Designing a minibinder against a DUF1642 domain-containing protein

The target was a DUF1642 domain-containing protein from Lactobacillaceae.

Target sequence: MPDDLPVIPMAAGDEIEIAKMRGQSIIELLEPLYSTDTLKTSQSVTGVWTWAVDHSDTFARAWLLGVWRVEETGEIVKLEAEK

Starting binder, 76 residues: DFSLEEEIELLKALLNLLANVQQIIRKDGSLEAAMRKVRDVFENDPRLRAFLDSQGIRERDILRFAERIYDREFGN

Folding the sequences together gives this model.
């Protein structure tokens, strides 16, 4: 049901989509994000790495299910299942 | 084979390990301590190791991640 979907930021969803399209593992997704994420940012700027670490259950569900609601727009994104 | 619920929990365990690695590096300034944590988890958590193997993730990949965290925090 749509009301049970993980709700994630658009930026996080975009990175999941890209990684899945490339056939990447989750560590291959996360490694570049940490390398480019701004670690010294104040609470006013938050990268995808920081969000994923702080919301690990939600991120894990989005990655594994391939379906989520975009926090900013309310849009539901559903990736095509791969065999 | 892992059920979906098991995969969620094991993936959360990976993220928790990475968060622990980050905290060790940030708070202790020690890459060696962070790498020891990674090795200890791989040695003592065969279920997580089996899951990561199924995803193509080796201990080496996590150790490399720890090095990148350290370089970002202290070495550029």
């Amino acid at each position: 049901m749509p009301d049970d979907l993980p709700v994630i930021p658009m930026a996080a969803g975009d990175e999941i989509e890209i990684a899945k399209m490339r056939g990447q593992s989750i560590i291959e997704l996360l490694e570049p994000l940490y390398s480019t994420d701004t670690l010294k940012t104040s609470q006013s700027v938050t990268g995808v790495w920081t969000w994923a670490v702080d919301h690990s259950d939600t991120f894990a569900r989005a990655w594994l299910l391939g379906v989520w609601r975009v926090e900013e727009t309310g849009e539901i994104v559903k990736l095509e299942a791969e065999k | 084979d892992f059920s979906l619920e098991e995969e969620i929990e094991l993936l959360k365990a990976l993220l928790n390990l990475l968060a622990n690695v980050q905290q060790i590096i940030r708070k202790d300034g020690s890459l060696e301590a962070a790498m020891r944590k990674v090795r200890d988890v791989f040695e003592n958590d065969p279920r997580l190791r089996a899951f990561l193997d199924s995803q193509g993730i080796r201990e080496r990949d996590i150790l490399r991640f720890a090095e990148r965290i350290y370089d970002r925090e202290f070495g550029n």

Every structure and every effect on binding described here was predicted by computer rather than measured.

The first mutant combined I8M in helix 1 of the binder with R64F and F65V in helix 4, and was predicted to be very harmful. In the starting design, binder I8 lay against target R61 and L64, binder R64 formed a salt bridge with target E31, and binder F65 covered target I27, L30, E31, Y34 and W49. The mutant could not be placed reliably on the target, so its contacts were unknown. Valine was plausibly too small for that largely hydrophobic patch, but the three effects could not be separated.

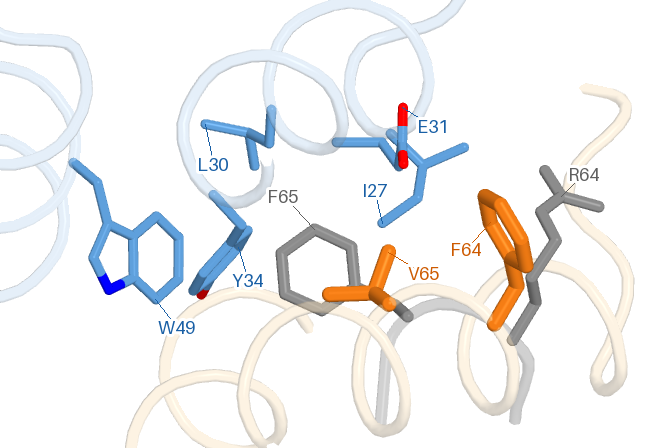
Binder F65V and R64F near target I27, L30, E31, Y34 and W49, with old side chains in gray, new ones in orange and target residues in blue. In every panel, a dashed line is a polar contact in that particular model; the text goes by what most predictions agree on, which may be fewer bonds.

K12R in helix 1, with I62Y and F65S in helix 4, gave a large predicted loss. Arginine lay against target S56 and D57 without the lysine's salt bridge to D57, while tyrosine kept the isoleucine's contact with target I27. Serine only grazed target I27 and E31, so the missing phenyl ring was a likely contributor.

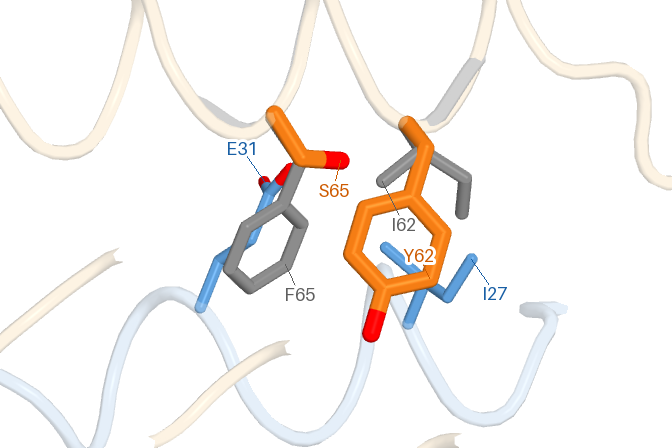
Binder F65S and I62Y near target I27 and E31, with the old binder laid onto the new pose.

L4M, near the start of helix 1, was predicted to be harmless. The side chain's contact moved from target L65 to neighboring L64, apparently an even trade between hydrophobic partners. The starting design remained the current lead.

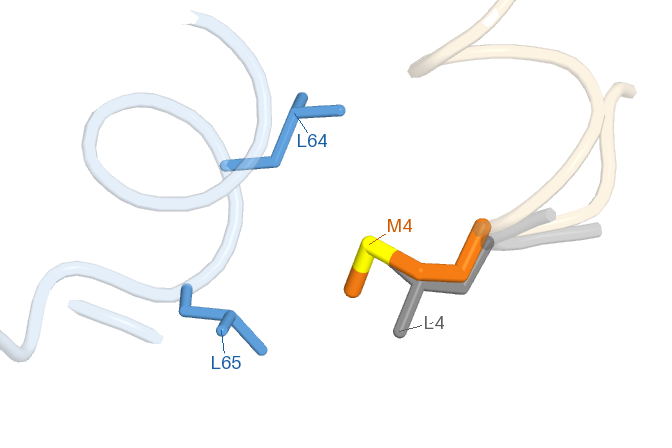
Binder L4M beside target L64 and L65.

A large predicted loss followed L15T in helix 1 together with F65N and R68L in helix 4. Binder L15 had rested on target L30, S56 and F59, and binder R68 had paired with the opposite charge of target E31. No trustworthy pose emerged for the mutant. Making two hydrophobic residues small and polar while removing a salt bridge offered several possible causes.

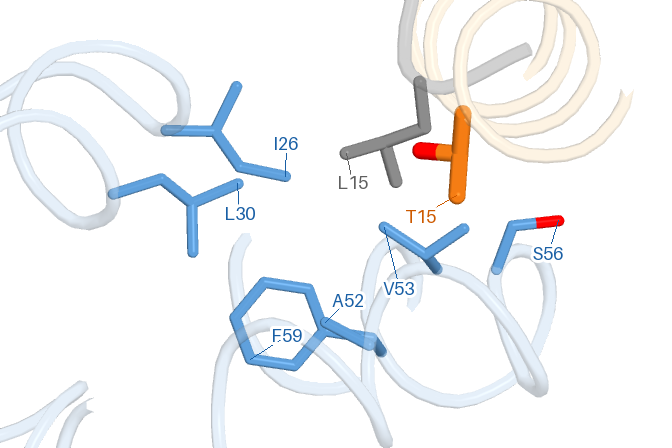
Binder L15T among target I26, L30, A52, V53, S56 and F59.

I8L in helix 1 was predicted to be neutral and was not kept. Leucine retained the contacts with target R61 and L64 and also reached A60, suggesting that this site tolerated differently branched aliphatic side chains.

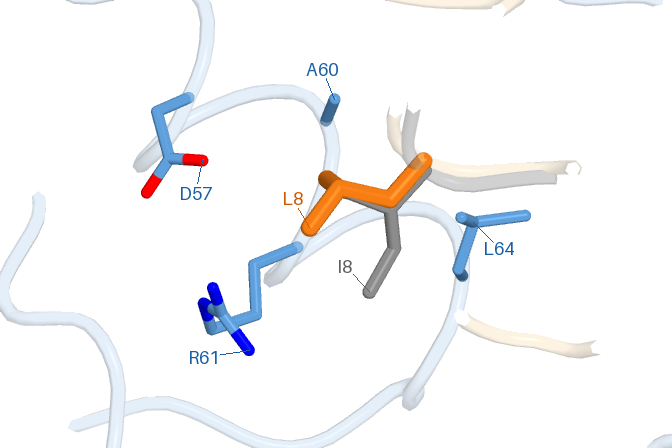
Binder I8L near target D57, A60, R61 and L64.

I57V, in the binder loop between helices 3 and 4, was predicted to be helpful. Both isoleucine and valine sat against target I27, but in the mutant, binder L14 also settled onto target I26. Trimming a carbon from the loop may have let the neighboring surfaces fit more closely. This mutant became the current lead.

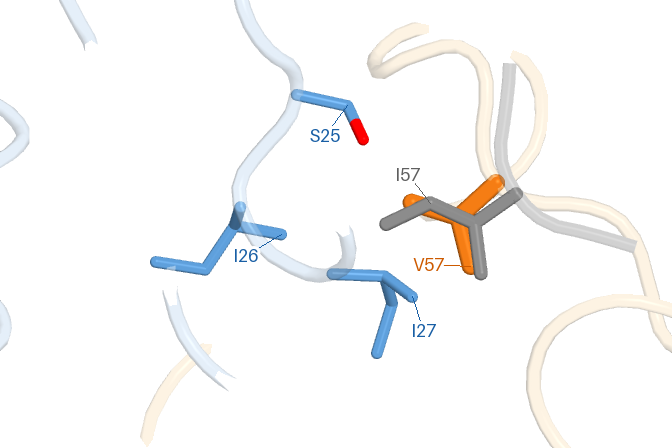
Binder I57V beside target S25, I26 and I27.

L4F and I8V in helix 1, combined with G56R in the loop, produced a predicted gain. Where leucine had met target L65, phenylalanine spread across R61, L64 and L65, and valine preserved the contacts of binder I8. Glycine had made no lasting contact, whereas arginine lay along target S25 and hydrogen-bonded to the backbone of target G23. Elsewhere, binder L14 and I62 eased away from target I26 and I27, respectively. The broader ring and the long hydrogen-bond donor were both plausible sources of the gain, though neither was tested alone. All three mutations joined I57V in the current lead.

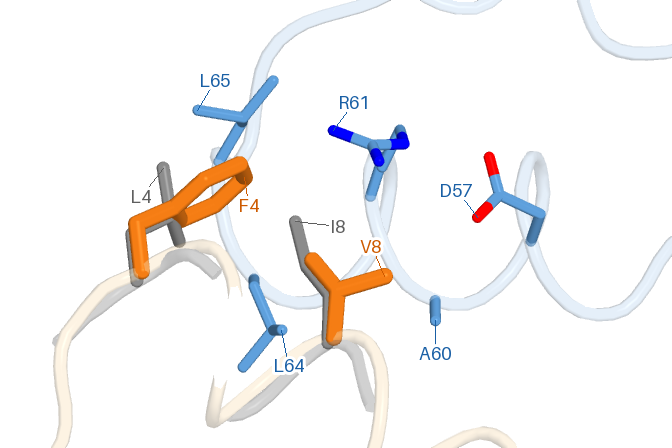
Binder I8V and L4F near target D57, A60, R61, L64 and L65.

The helix 1 mutation E7Q was predicted to be harmless but was not adopted. Glutamine leaned on target L64 as glutamate had, although binder L11 lost its contact with target W63. The charge at binder position 7 seemed unimportant, as might be expected beside a leucine.

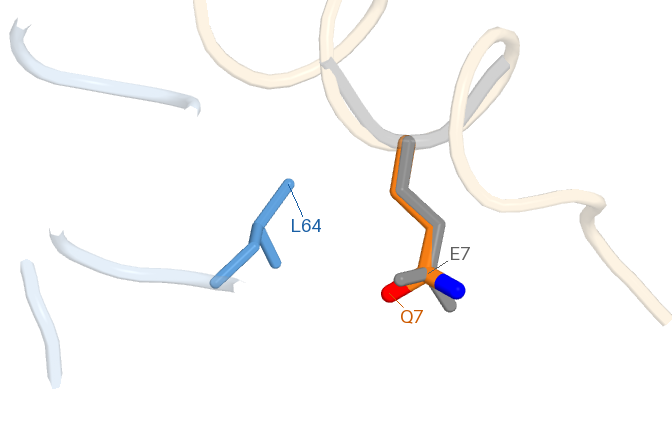
Binder E7Q beside target L64.

Q55F in helix 3 was predicted to be harmful. Glutamine had only brushed target S25 and W63, and phenylalanine merely brushed S25. Binder I62 regained target I27, but binder R56 no longer lay along target S25. The ring may have disturbed the adjacent loop without finding a hydrophobic partner of its own.

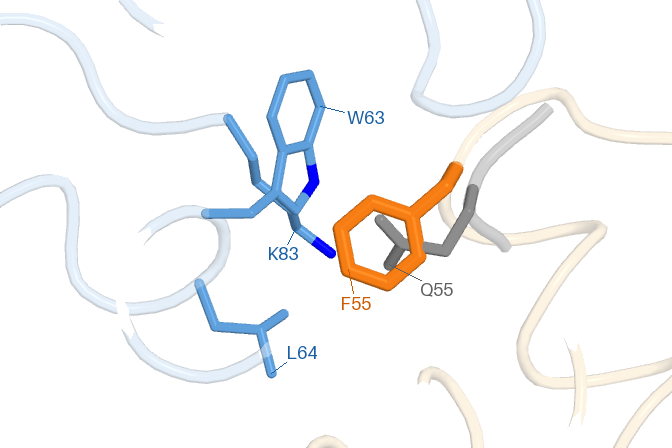
Binder Q55F near target W63, L64 and K83.

Combining L18F and Q22E in helix 1 with F65Y in helix 4 brought a large predicted loss. Binder F18 added target L30 to the leucine's contacts with I27 and W49, and binder E22 kept the glutamine's hydrogen bond to target W49. Binder Y65, however, held only target E31 and Y34, giving up I27, L30 and W49, and binder R56 let go of target G23 and S25. Even one added hydroxyl may have suited the hydrophobic patch poorly, although crowding by the new ring at position 18 or the new charge could also have contributed.

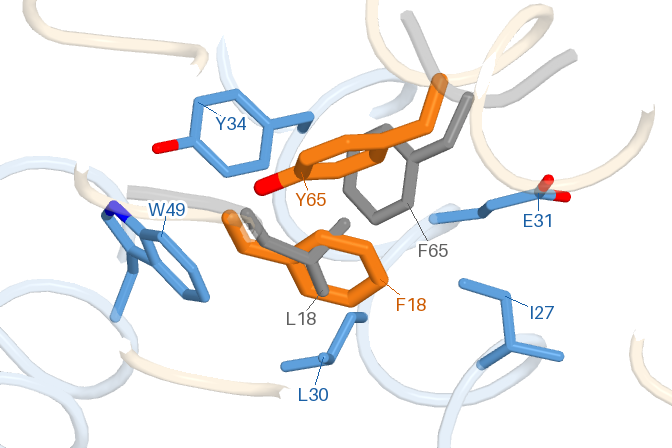
Binder F65Y and L18F near target I27, L30, E31, Y34 and W49.

The mutant carrying K12D and L18M in helix 1 and V57P in the loop was predicted to be strongly harmful. Aspartate abandoned the lysine's contacts with target S56 and D57, including the salt bridge. Methionine traded target W49 for L30 and Y34 while keeping I27. Proline stayed on target I27, but its neighbor, binder R56, lost the hydrogen bond to target G23. Repulsion from target D57 and a distorted binder loop were both reasonable explanations, and neither was isolated.

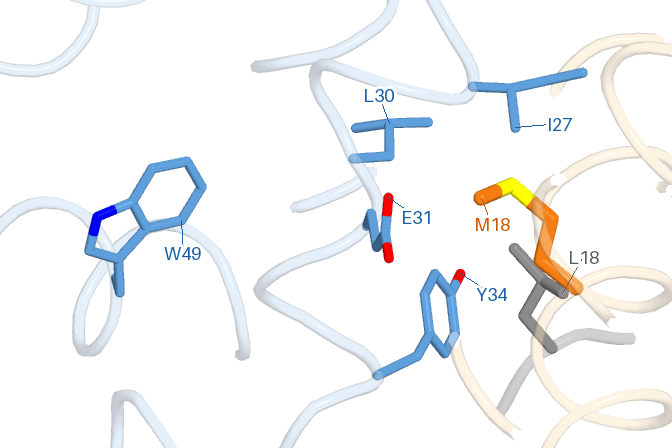
Binder L18M among target I27, L30, E31, Y34 and W49.

K12M alone left predicted binding about the same, and the current lead stood. Methionine lay against target S56 and D57 as lysine had, with no salt bridge, and binder E9 no longer sat near the like charge of target D57. The salt bridge therefore appeared dispensable, perhaps because packing was preserved and some repulsion was relieved.

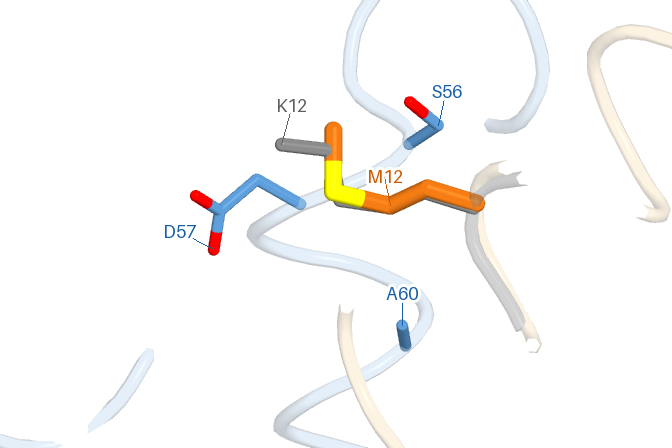
Binder K12M near target S56, D57 and A60.

E7Y in helix 1, with F65V and R68K in helix 4, led to a large predicted loss. Tyrosine kept the glutamate's contact with target L64. Valine reached only target I27 and Y34 within the patch that phenylalanine had covered, and lysine scarcely met target E31, where arginine had formed a salt bridge. Binder F4 and L15 also lost target R61 and F59, respectively. The shorter side chains in helix 4 probably contributed, perhaps by shifting how the whole binder sat.

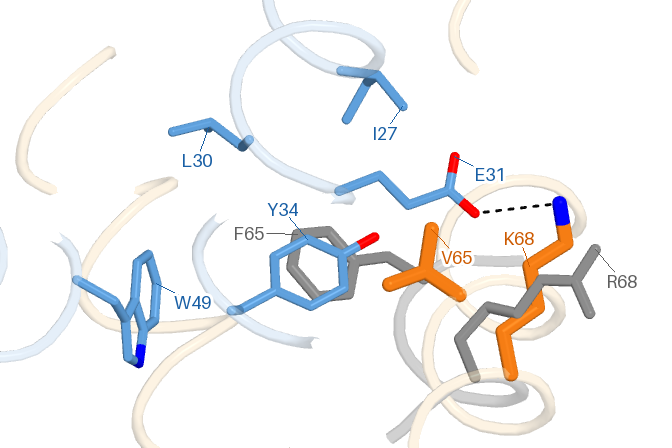
Binder F65V and R68K near target I27, L30, E31, Y34 and W49.

L14M in helix 1 was predicted to be harmless and was not carried forward. Leucine had only skimmed target I26 and L30, whereas methionine rested on I26. Binder I62 regained target I27 while binder L11 lost target W63, so the changes may have offset one another.

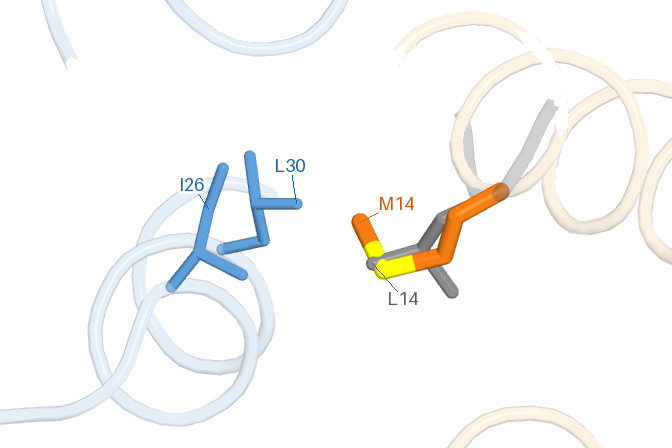
Binder L14M beside target I26 and L30.

Further along helix 1, Q22S gave neither a predicted gain nor a loss, and the current lead was unchanged. Serine gave up the hydrogen bond to target W49 and only grazed Y34. Binder F65 lost target L30, and binder R72 moved from target Y34 to L39. The hydrogen bond seemed to add little, as is common when water can serve as an alternative partner.

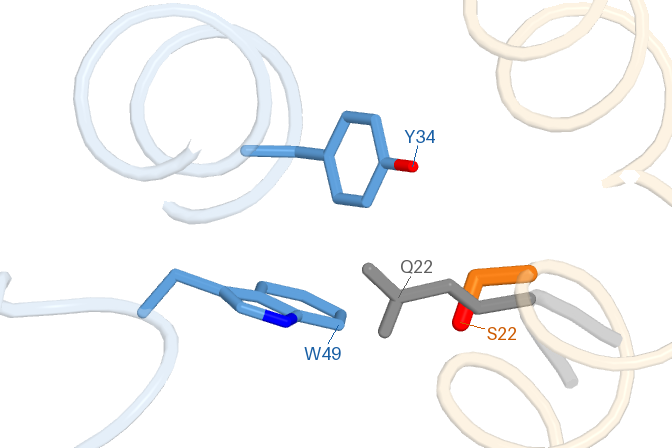
Binder Q22S beside target Y34 and W49.

Together, L11Y in helix 1 and F65H and I69A in helix 4 were predicted to be very harmful. Tyrosine kept target I26, A60 and W63 but exchanged L64 for F59. Histidine lacked the phenylalanine's contacts with target L30 and W49, and alanine hardly reached target Y34, on which isoleucine had rested. Binder L15, L18 and R56 lost contacts too. Thinner hydrophobic cover from helix 4 was a plausible cause, though the bulkier tyrosine could have shared the blame.

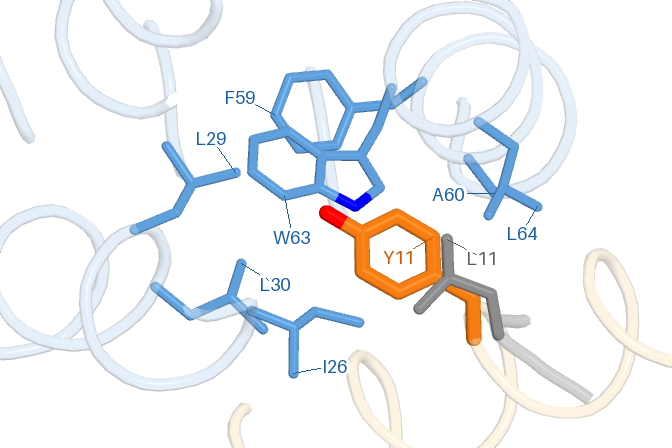
Binder L11Y among target I26, L30, F59, A60, W63 and L64.

L15Y, in the middle of helix 1, gave a large predicted loss on its own. Tyrosine met target L30, S56 and F59 just as leucine had, so the contacts did not explain the result. The site may have required the size and nonpolar character of leucine, which would also fit the earlier mutant containing L15T.

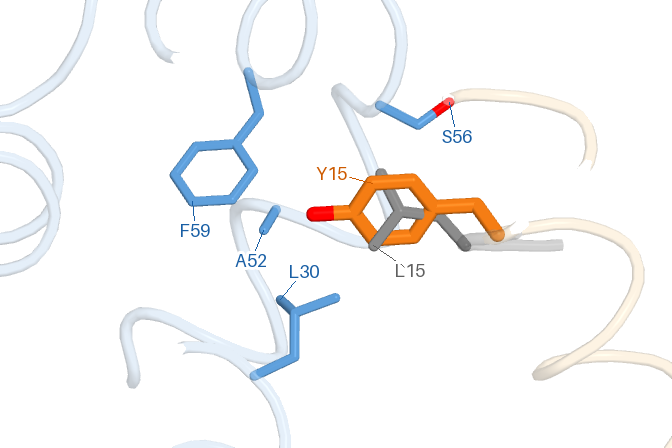
Binder L15Y near target L30, A52, S56 and F59.

E5M, early in helix 1, was predicted to be harmless and was not kept. Glutamate had formed a salt bridge with target R61, while methionine found no stable partner. Like the one from binder K12, this salt bridge apparently contributed little.

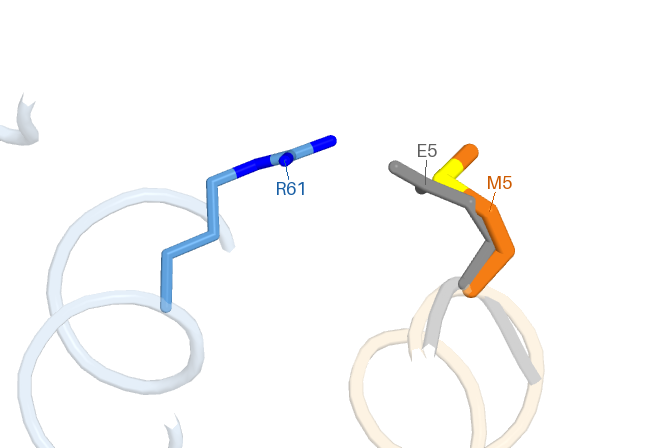
Binder E5M near target R61.

The best design overall carried L4F, I8V, G56R and I57V. It showed a large predicted gain over the starting binder, and its interface was modelled with confidence.

Final sequence: DFSFEEEVELLKALLNLLANVQQIIRKDGSLEAAMRKVRDVFENDPRLRAFLDSQRVRERDILRFAERIYDREFGN

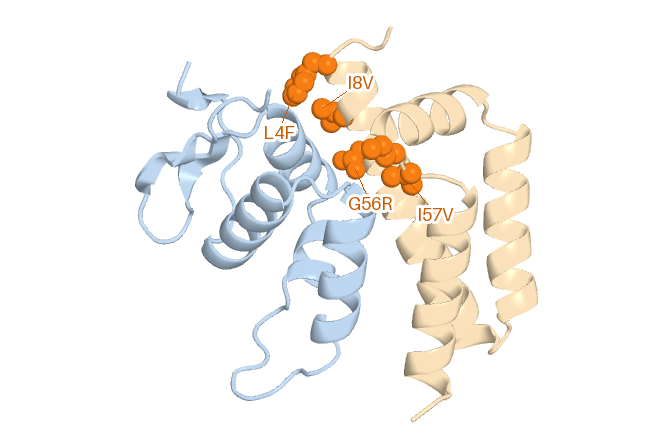
The whole final complex, with the target in pale blue, the binder in pale orange and the side chains from L4F, I8V, G56R and I57V as orange spheres.

Taken together, the predictions favored a binder that covered the target's hydrophobic surface with closely fitting side chains from helices 1 and 4. The clearest single-mutation evidence supported leucine at binder position 15, against target L30, S56 and F59. Phenylalanine at position 65 appeared central as well, spanning target I27, L30, E31, Y34 and W49. Every mutant that replaced it suffered a large predicted loss, although each carried other mutations. Binder L11, L18 and I69 completed this nonpolar surface, and binder R68 paired with target E31, but none was tested alone.

Around that core, the predictions favored valine at binder position 57, against target I27. They also favored, as a group, phenylalanine at 4 and valine at 8 near target R61 and L64, with arginine at 56 reaching the backbone of target G23. Binder positions 5, 7, 12, 14 and 22 each tolerated a substitution, even where it removed a salt bridge or hydrogen bond. The predictions argued against tyrosine at 15 and phenylalanine at 55 and, with less certainty about the cause, against smaller or more polar residues at 65 and the combination of aspartate at 12, methionine at 18 and proline at 57.